Varying a minibinder against thioredoxin

A tryptophan in a surface loop marks the site on thioredoxin that this 75-residue minibinder is modelled to cover. Around it lie a second tryptophan, several prolines and a few acidic side chains. The structures described here are computed, and every effect on binding is a judgment drawn from a prediction of the interface, with nothing measured.

Target sequence: MRELTLYNEDNFREIERHEGVAVVRFSAPWCPPCQMSEDIFNHFAEQIESDIKVGKVNVDLAPVLTTKYEIWGMPSVLMFKDGQLVQRIPGVKSAGFYQQALLELKKGQ

Starting binder: SLRAAIRRHLAPVVRRVLGFHRREMVRFLDEAGGRASDEEIQRRYAEVSAEGRELARELLREARRDLEREIAAAQ

In silico complex, binder last:
Amino acid sequence: MRELTLYNEDNFREIERHEGVAVVRFSAPWCPPCQMSEDIFNHFAEQIESDIKVGKVNVDLAPVLTTKYEIWGMPSVLMFKDGQLVQRIPGVKSAGFYQQALLELKKGQ
Amino acid sequence: SLRAAIRRHLAPVVRRVLGFHRREMVRFLDEAGGRASDEEIQRRYAEVSAEGRELARELLREARRDLEREIAAAQ
């Protein structure tokens, strides 16, 4: 099982300065759609290349990031390329949806 | 610190808006009884998110004023 990095305002620059692909899920433990979909996202994360940064943000502990990236619905998955936000995936999605979105982001390289 | 004060004023806004979003989506899913299509779920999600964005705008203006008062009072 891969443990996902917890990002917050203190370490999120690792995503914003990363040369490559990063995938970050915004969620909260009190959010039932987040609870129901966590295993789906974790399985997706286990299947992707090890050089892709994958992490999560607890919106309660990172209100500045949540506001900056305008997360007004949960869960939300953001995909970054070379530190730039390039995909915003709101709501509950299948692992296949995330895999296809990642593939499309890589093709735009 | 200023960073800590900003977080303190933003945290209630985030909780309020995303709490609203959570409650509306739970209500929708409960009322649908498991029969809502993926399209219906995404449509409702988008509607509630738009309402949440408007609520966030109002609450962020208030939080900004409260933060400004706190900074002024500390001088």

That loop tryptophan is target W72. The binder's first helix runs from target D10 and P63, past W72, to W30 and P32, while its second helix meets target T67, W72 and the surface around M74 and P90. Each round makes one replacement in the binder and compares the result with the parent sequence, the best design up to that point.

Round 1 makes Y45K in the second helix, and predicted binding is greatly reduced. The tyrosine lies against target G73, M74, P90 and G91 and hydrogen bonds to the backbone there. The lysine variant cannot be placed on the target with confidence. A flexible, charged chain is probably a poor substitute for a ring on this uncharged patch.

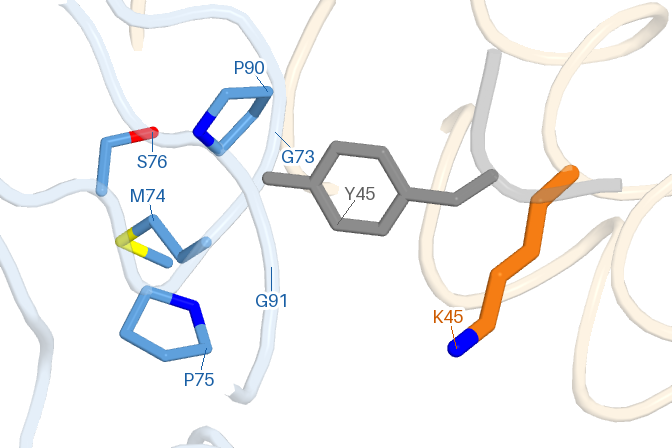
Y45K near target G73, M74, P90 and G91, with the old side chain in gray, the new one in orange and target residues in blue. The close-ups each come from a single predicted structure, whose polar contacts are dashed; the text follows the consensus of the predictions, so the two can differ.

Round 2 tries A56K, also in the second helix, and the calculation strongly disfavors it. The alanine's methyl group rests against target W72. With lysine there is no reliable model of the complex, which suggests that this spot lacks room for a long side chain or tolerates charge badly.

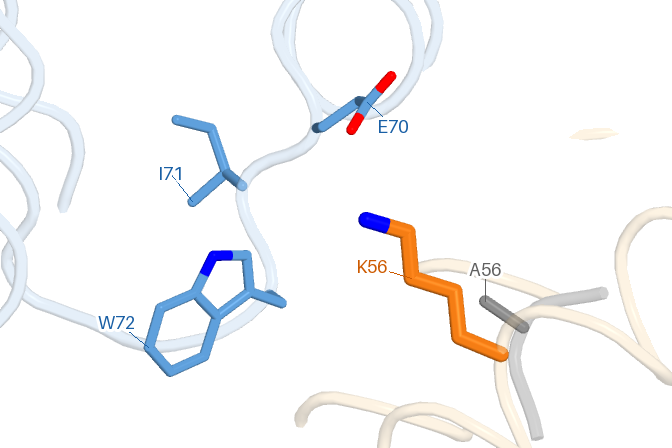
A56K beside target E70, I71 and W72.

In round 3, V17E sends computed binding sharply down. The valine, in the first helix, offers a nonpolar surface to target W72. The variant's position on the target is uncertain, but a likely cost is stripping water from a carboxylate to set it against the indole ring.

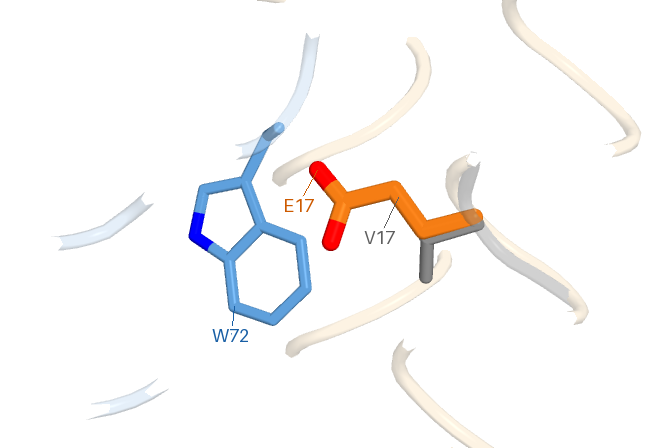
V17E and target W72, with the variant laid onto the parent's pose.

Round 4 introduces L10F, and predicted affinity decreases steeply. This first-helix leucine fits against target P63 and V64. Phenylalanine is also hydrophobic, though wider and more rigid. The variant yields no dependable arrangement of the two proteins, so there are no new contacts to explain the loss.

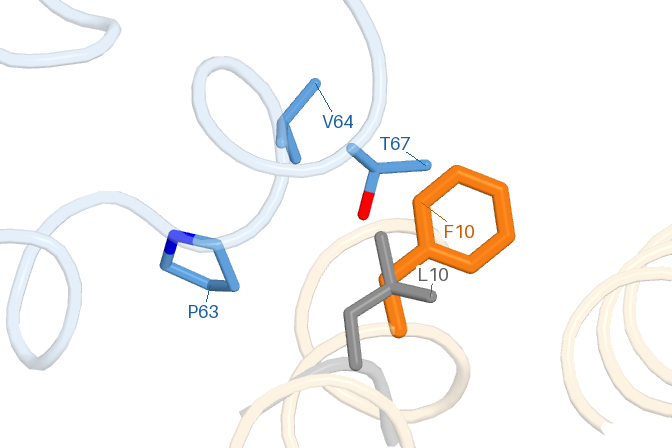
L10F next to target P63, V64 and T67.

Round 5 tests R7N, which is predicted to be very harmful. The arginine, early in the first helix, leans on target P63 near the acidic E9 and D10. The asparagine variant has no convincing placement, perhaps because a short, neutral side chain gives up both reach and complementary charge. The starting design remains the parent sequence.

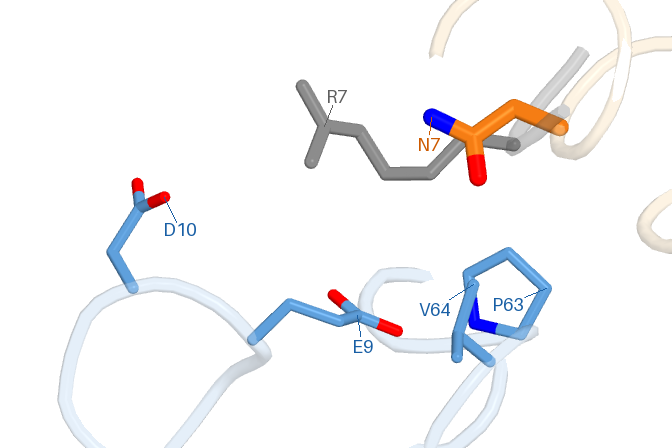
R7N with target E9, D10, P63 and V64.

With Y45F in round 6, predicted binding is improved. Phenylalanine keeps the ring against target G73, M74, P90 and G91 while giving up the hydroxyl's hydrogen bonds. Elsewhere, binder H21 meets target W72 and binder R53 forms a salt bridge with target E70, though binder V26 leaves target P32. Taken with round 1, this suggests that the ring is what matters, and that the hydroxyl may not repay the cost of burying it. Y45F is carried forward.

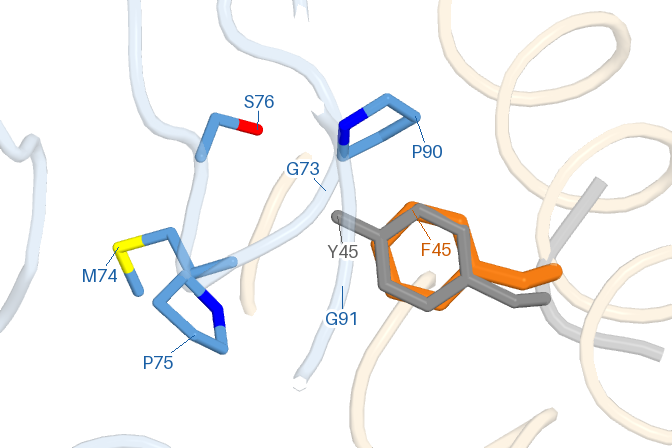
Y45F against target G73, M74, P75, P90 and G91.

Round 7 makes S49T, one turn further along the second helix, and computed binding goes up. Serine only grazes target W72 and G73, whereas threonine settles against W72. Its extra methyl group probably fills a small gap beside the ring. The gain comes even though the salt bridge from binder R53 to target E70 disappears, and S49T joins the parent sequence.

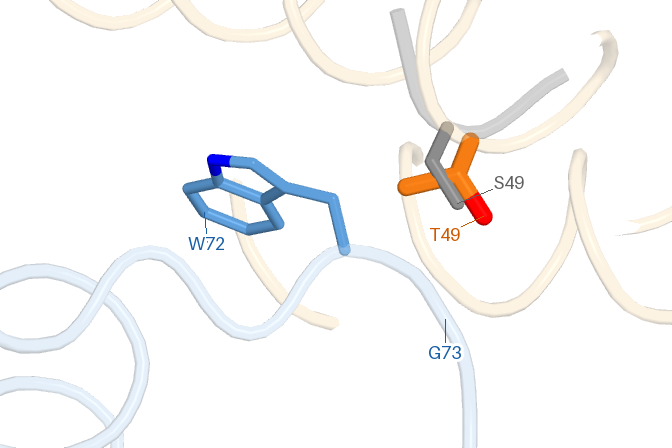
S49T beside target W72 and G73.

Round 8 puts R22T into the first helix, and predicted affinity increases. Arginine lies against target W30, while threonine touches both W30 and C31. Binder V14 also picks up target V59, and binder V26 returns to target P32. A compact side chain may let this helix seat more closely. The parent sequence now carries Y45F+S49T+R22T.

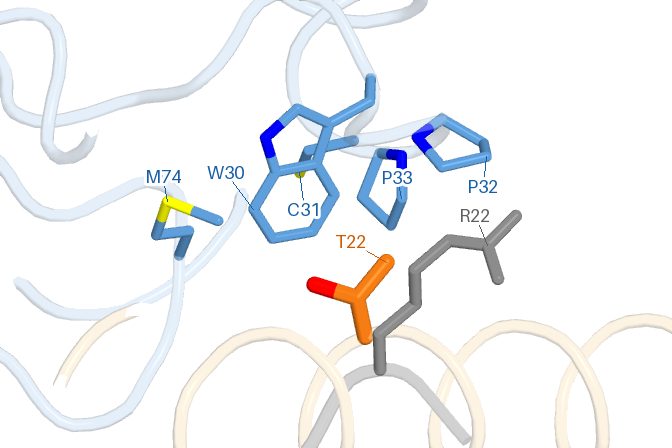
R22T among target W30, C31, P32, P33 and M74.

In round 9 the replacement is V17M, and the calculation disfavors it. Methionine still touches target W72, as valine does, but binder T49 and R53 both lose their hold on that ring. The longer chain seems to disturb its neighbors. Together with V17E, this points to a need for something both compact and nonpolar, and valine stays.

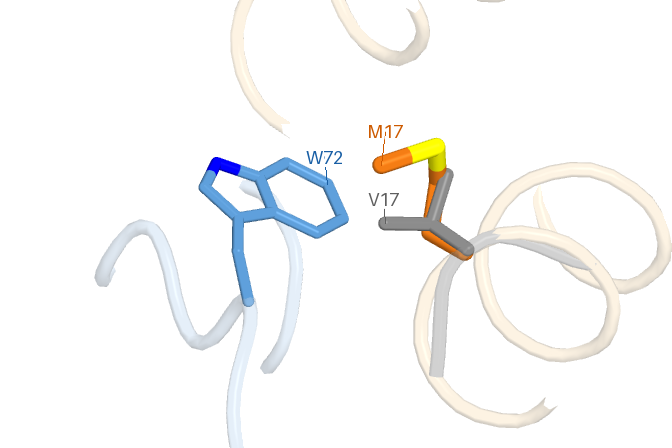
V17M next to target W72.

Round 10 tries I71V near the end of the binder's second helix, and predicted binding is unchanged. Neither side chain makes lasting contact with the target, so removing a methyl group here has little to act on. The parent sequence keeps its isoleucine.

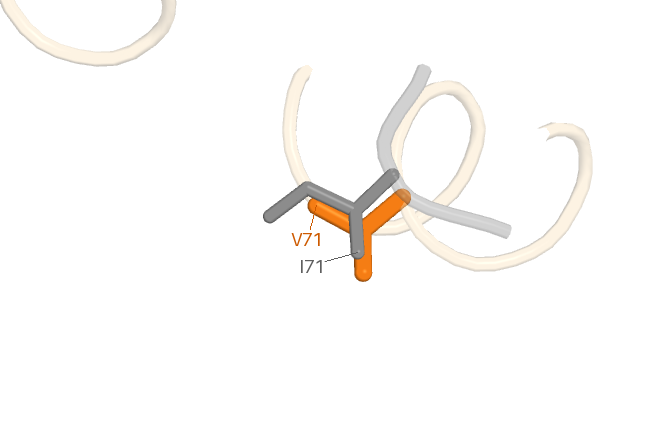
I71V in the binder, with no target residue close enough to be drawn.

Round 11 tests R15Q, which is predicted to be harmless. The first-helix arginine rests on target W30 and forms a salt bridge with target D60, while glutamine merely brushes D60. Ion pairs at a protein's surface often contribute little because water competes for both partners, and that may apply here. With no gain, the replacement is not kept.

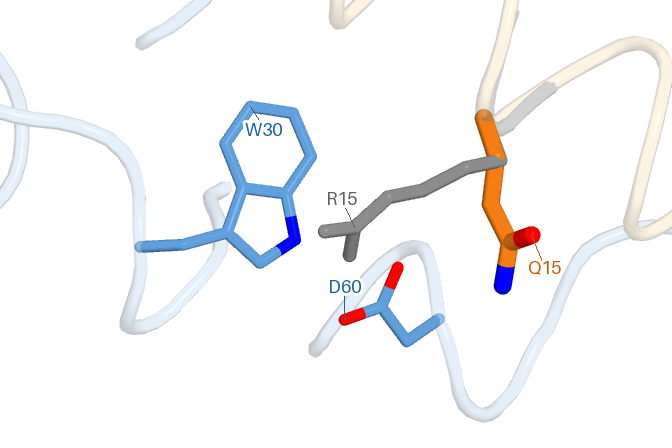
R15Q with target W30 and D60.

With H21W in round 12, computed binding goes down. Histidine sits against target W72 and G73, whereas tryptophan touches P33, G73 and M74 and lets go of W72. Binder L18 also loses target G73, and binder T22 loses target C31. The larger ring appears to make its new contacts at the expense of the surrounding fit, so histidine is retained.

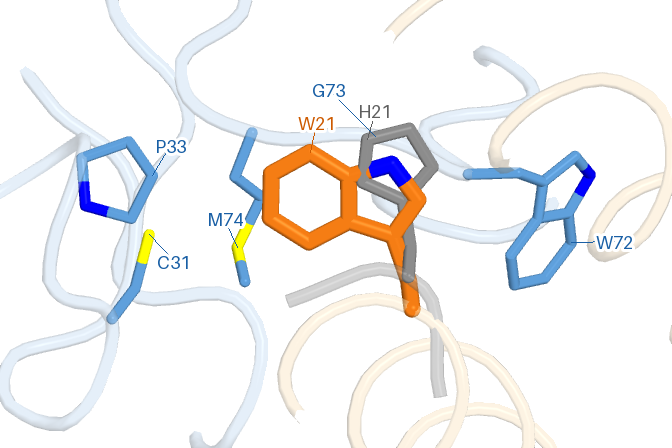
H21W among target C31, P33, W72, G73 and M74.

Round 13 makes L18I, and predicted affinity decreases. Leucine reaches from the first helix to target V59, W72, G73 and M74. Isoleucine trades G73 for W30, while binder T22 parts from target C31 and binder T49 from target W72. The two side chains are isomers, so the likely cause is shape, with isoleucine branching closer to the backbone. Leucine stays.

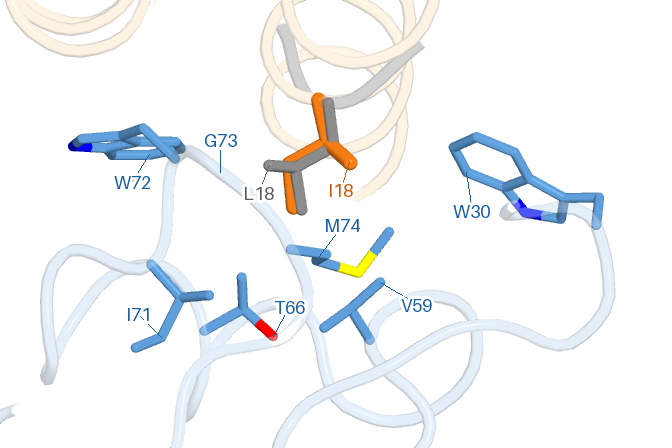
L18I surrounded by target W30, V59, W72, G73 and M74.

In round 14, V26I leaves computed binding about level. Both side chains meet target P32 from the far end of the first helix, and the added carbon finds no new partner. Binder T22 loses its contact with target C31 at no evident cost, which suggests that this contact alone counts for little. The parent sequence stands.

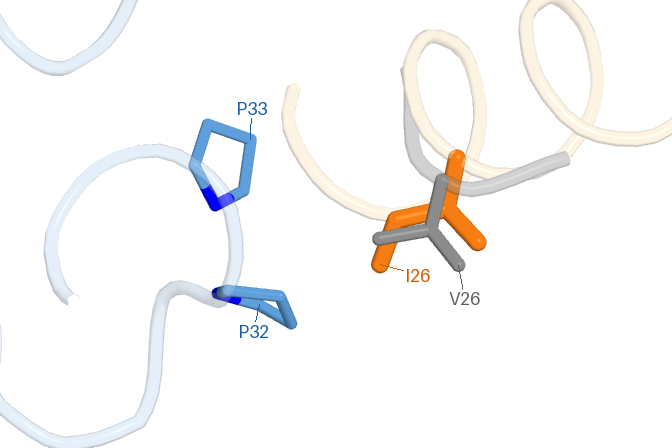
V26I beside target P32 and P33.

Round 15 introduces R16E, and the calculation is indifferent to it. Although position 16 sits between interface residues in the first helix, neither arginine nor glutamate engages the target in any steady way. That probably explains why even a charge reversal is tolerated. It is not carried forward.

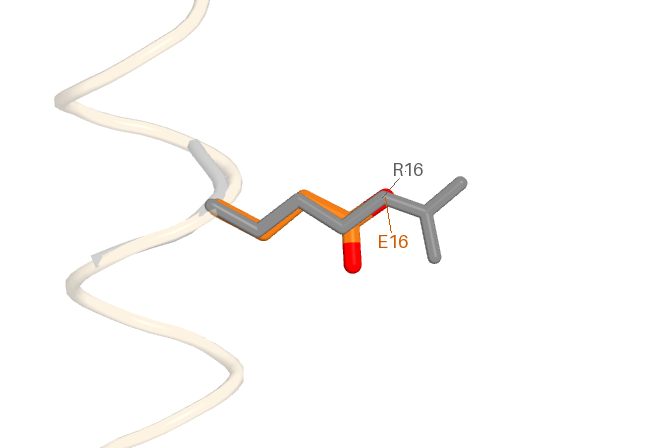
R16E in the binder, with no target residue near enough to show.

Round 16 tries L10Y, and predicted binding is essentially unchanged. In this parent the leucine touches target V64, and tyrosine keeps that contact while extending to target T67. The heavy predicted loss with L10F therefore cannot mean that rings never fit here. Both the hydroxyl and the parent sequence differ between those rounds, and the contacts do not reveal which matters. Leucine is retained.

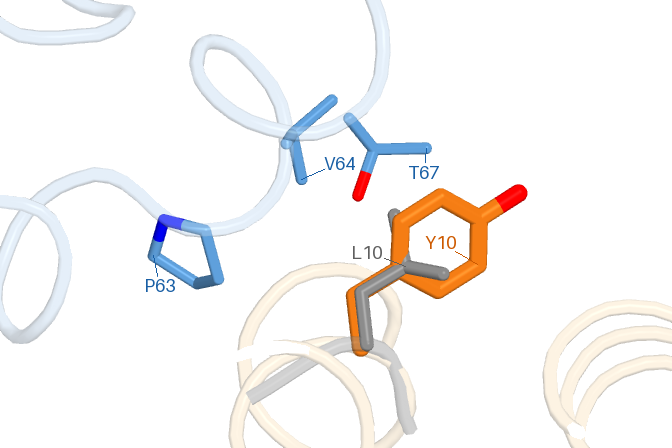
L10Y next to target P63, V64 and T67.

With G19E in round 17, predicted affinity holds about steady. Glycine hardly reaches target W30 from the first helix, while glutamate lies against it. There is evidently room for a side chain, but the added contact brings no computed benefit, and the replacement is set aside.

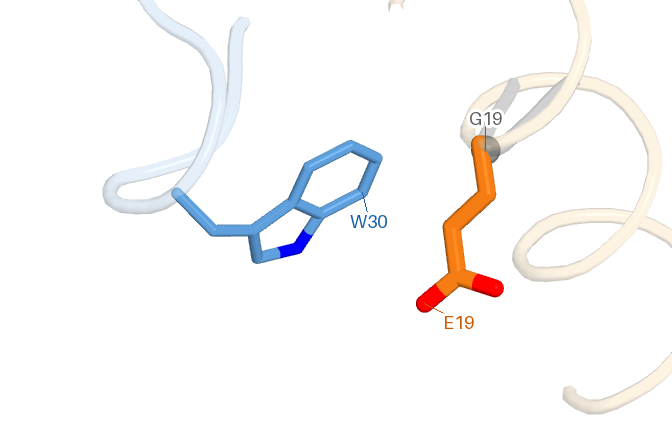
G19E beside target W30.

Round 18 makes H21L, and predicted binding is greatly reduced. Leucine keeps the histidine's contact with target W72 but loses G73. Binder L18 also leaves target G73, binder V14 leaves target V59, and the salt bridge from binder R3 to target D10 breaks. Meanwhile binder L10, L18 and V26 gain target P63, I71 and P33, respectively. Such widespread changes suggest that the whole helix shifts. Given H21W as well, a small, flat, polar ring seems to suit this spot beside the target's loop, and histidine stays.

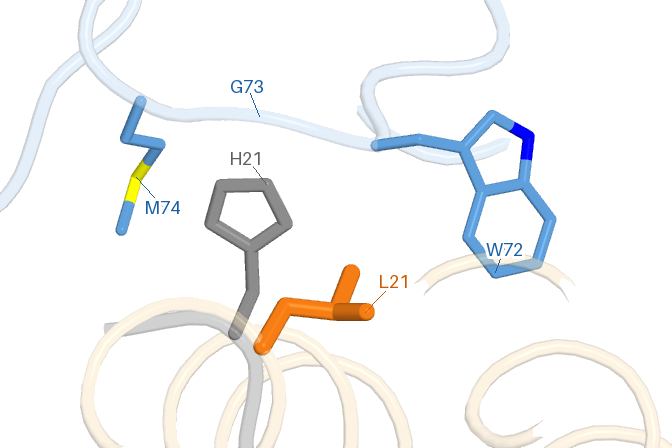
H21L with target W72, G73 and M74.

The best design overall is Y45F+S49T+R22T. Its predicted binding is greatly improved over the start, and its interface is modelled with confidence.

Final binder: SLRAAIRRHLAPVVRRVLGFHTREMVRFLDEAGGRASDEEIQRRFAEVTAEGRELARELLREARRDLEREIAAAQ

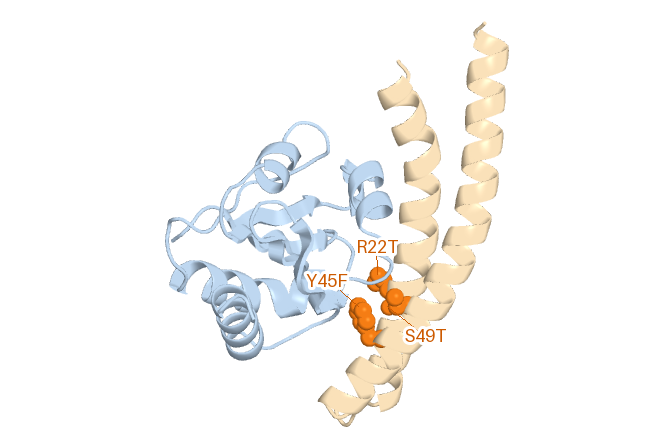
The whole final complex, with the target in pale blue, the binder in pale orange and the side chains of Y45F+S49T+R22T as orange spheres.

Against this target, the predictions favor above all a close fit around W72, supplied by binder V14, V17, L18, H21, T49, R53 and A56. Among the side chains compared, they prefer compact, nonpolar valine at 17, leucine's branching at 18, histidine at 21, threonine at 49 and little alanine at 56. Beside this cluster, they favor a phenyl ring without a hydroxyl at binder position 45, lying over target G73, M74, P90 and G91, and a short threonine at position 22 against target W30. Toward the other end of the site, they support keeping binder R7, which in the final model rests on target P63 and pairs with target E9 and D10, with leucine or tyrosine at binder position 10.

The calculations argue against long or charged replacements at binder positions 17 and 56, lysine at 45, asparagine at 7, and tryptophan or leucine at 21. Phenylalanine at 10 is also disfavored, at least in the starting design. Binder positions 15, 16, 19, 26 and 71 each accept the one replacement tried, without predicted gain. What the predictions reward is packing that adds to the enclosure of target W72 and its neighboring loop residues without displacing the side chains already there.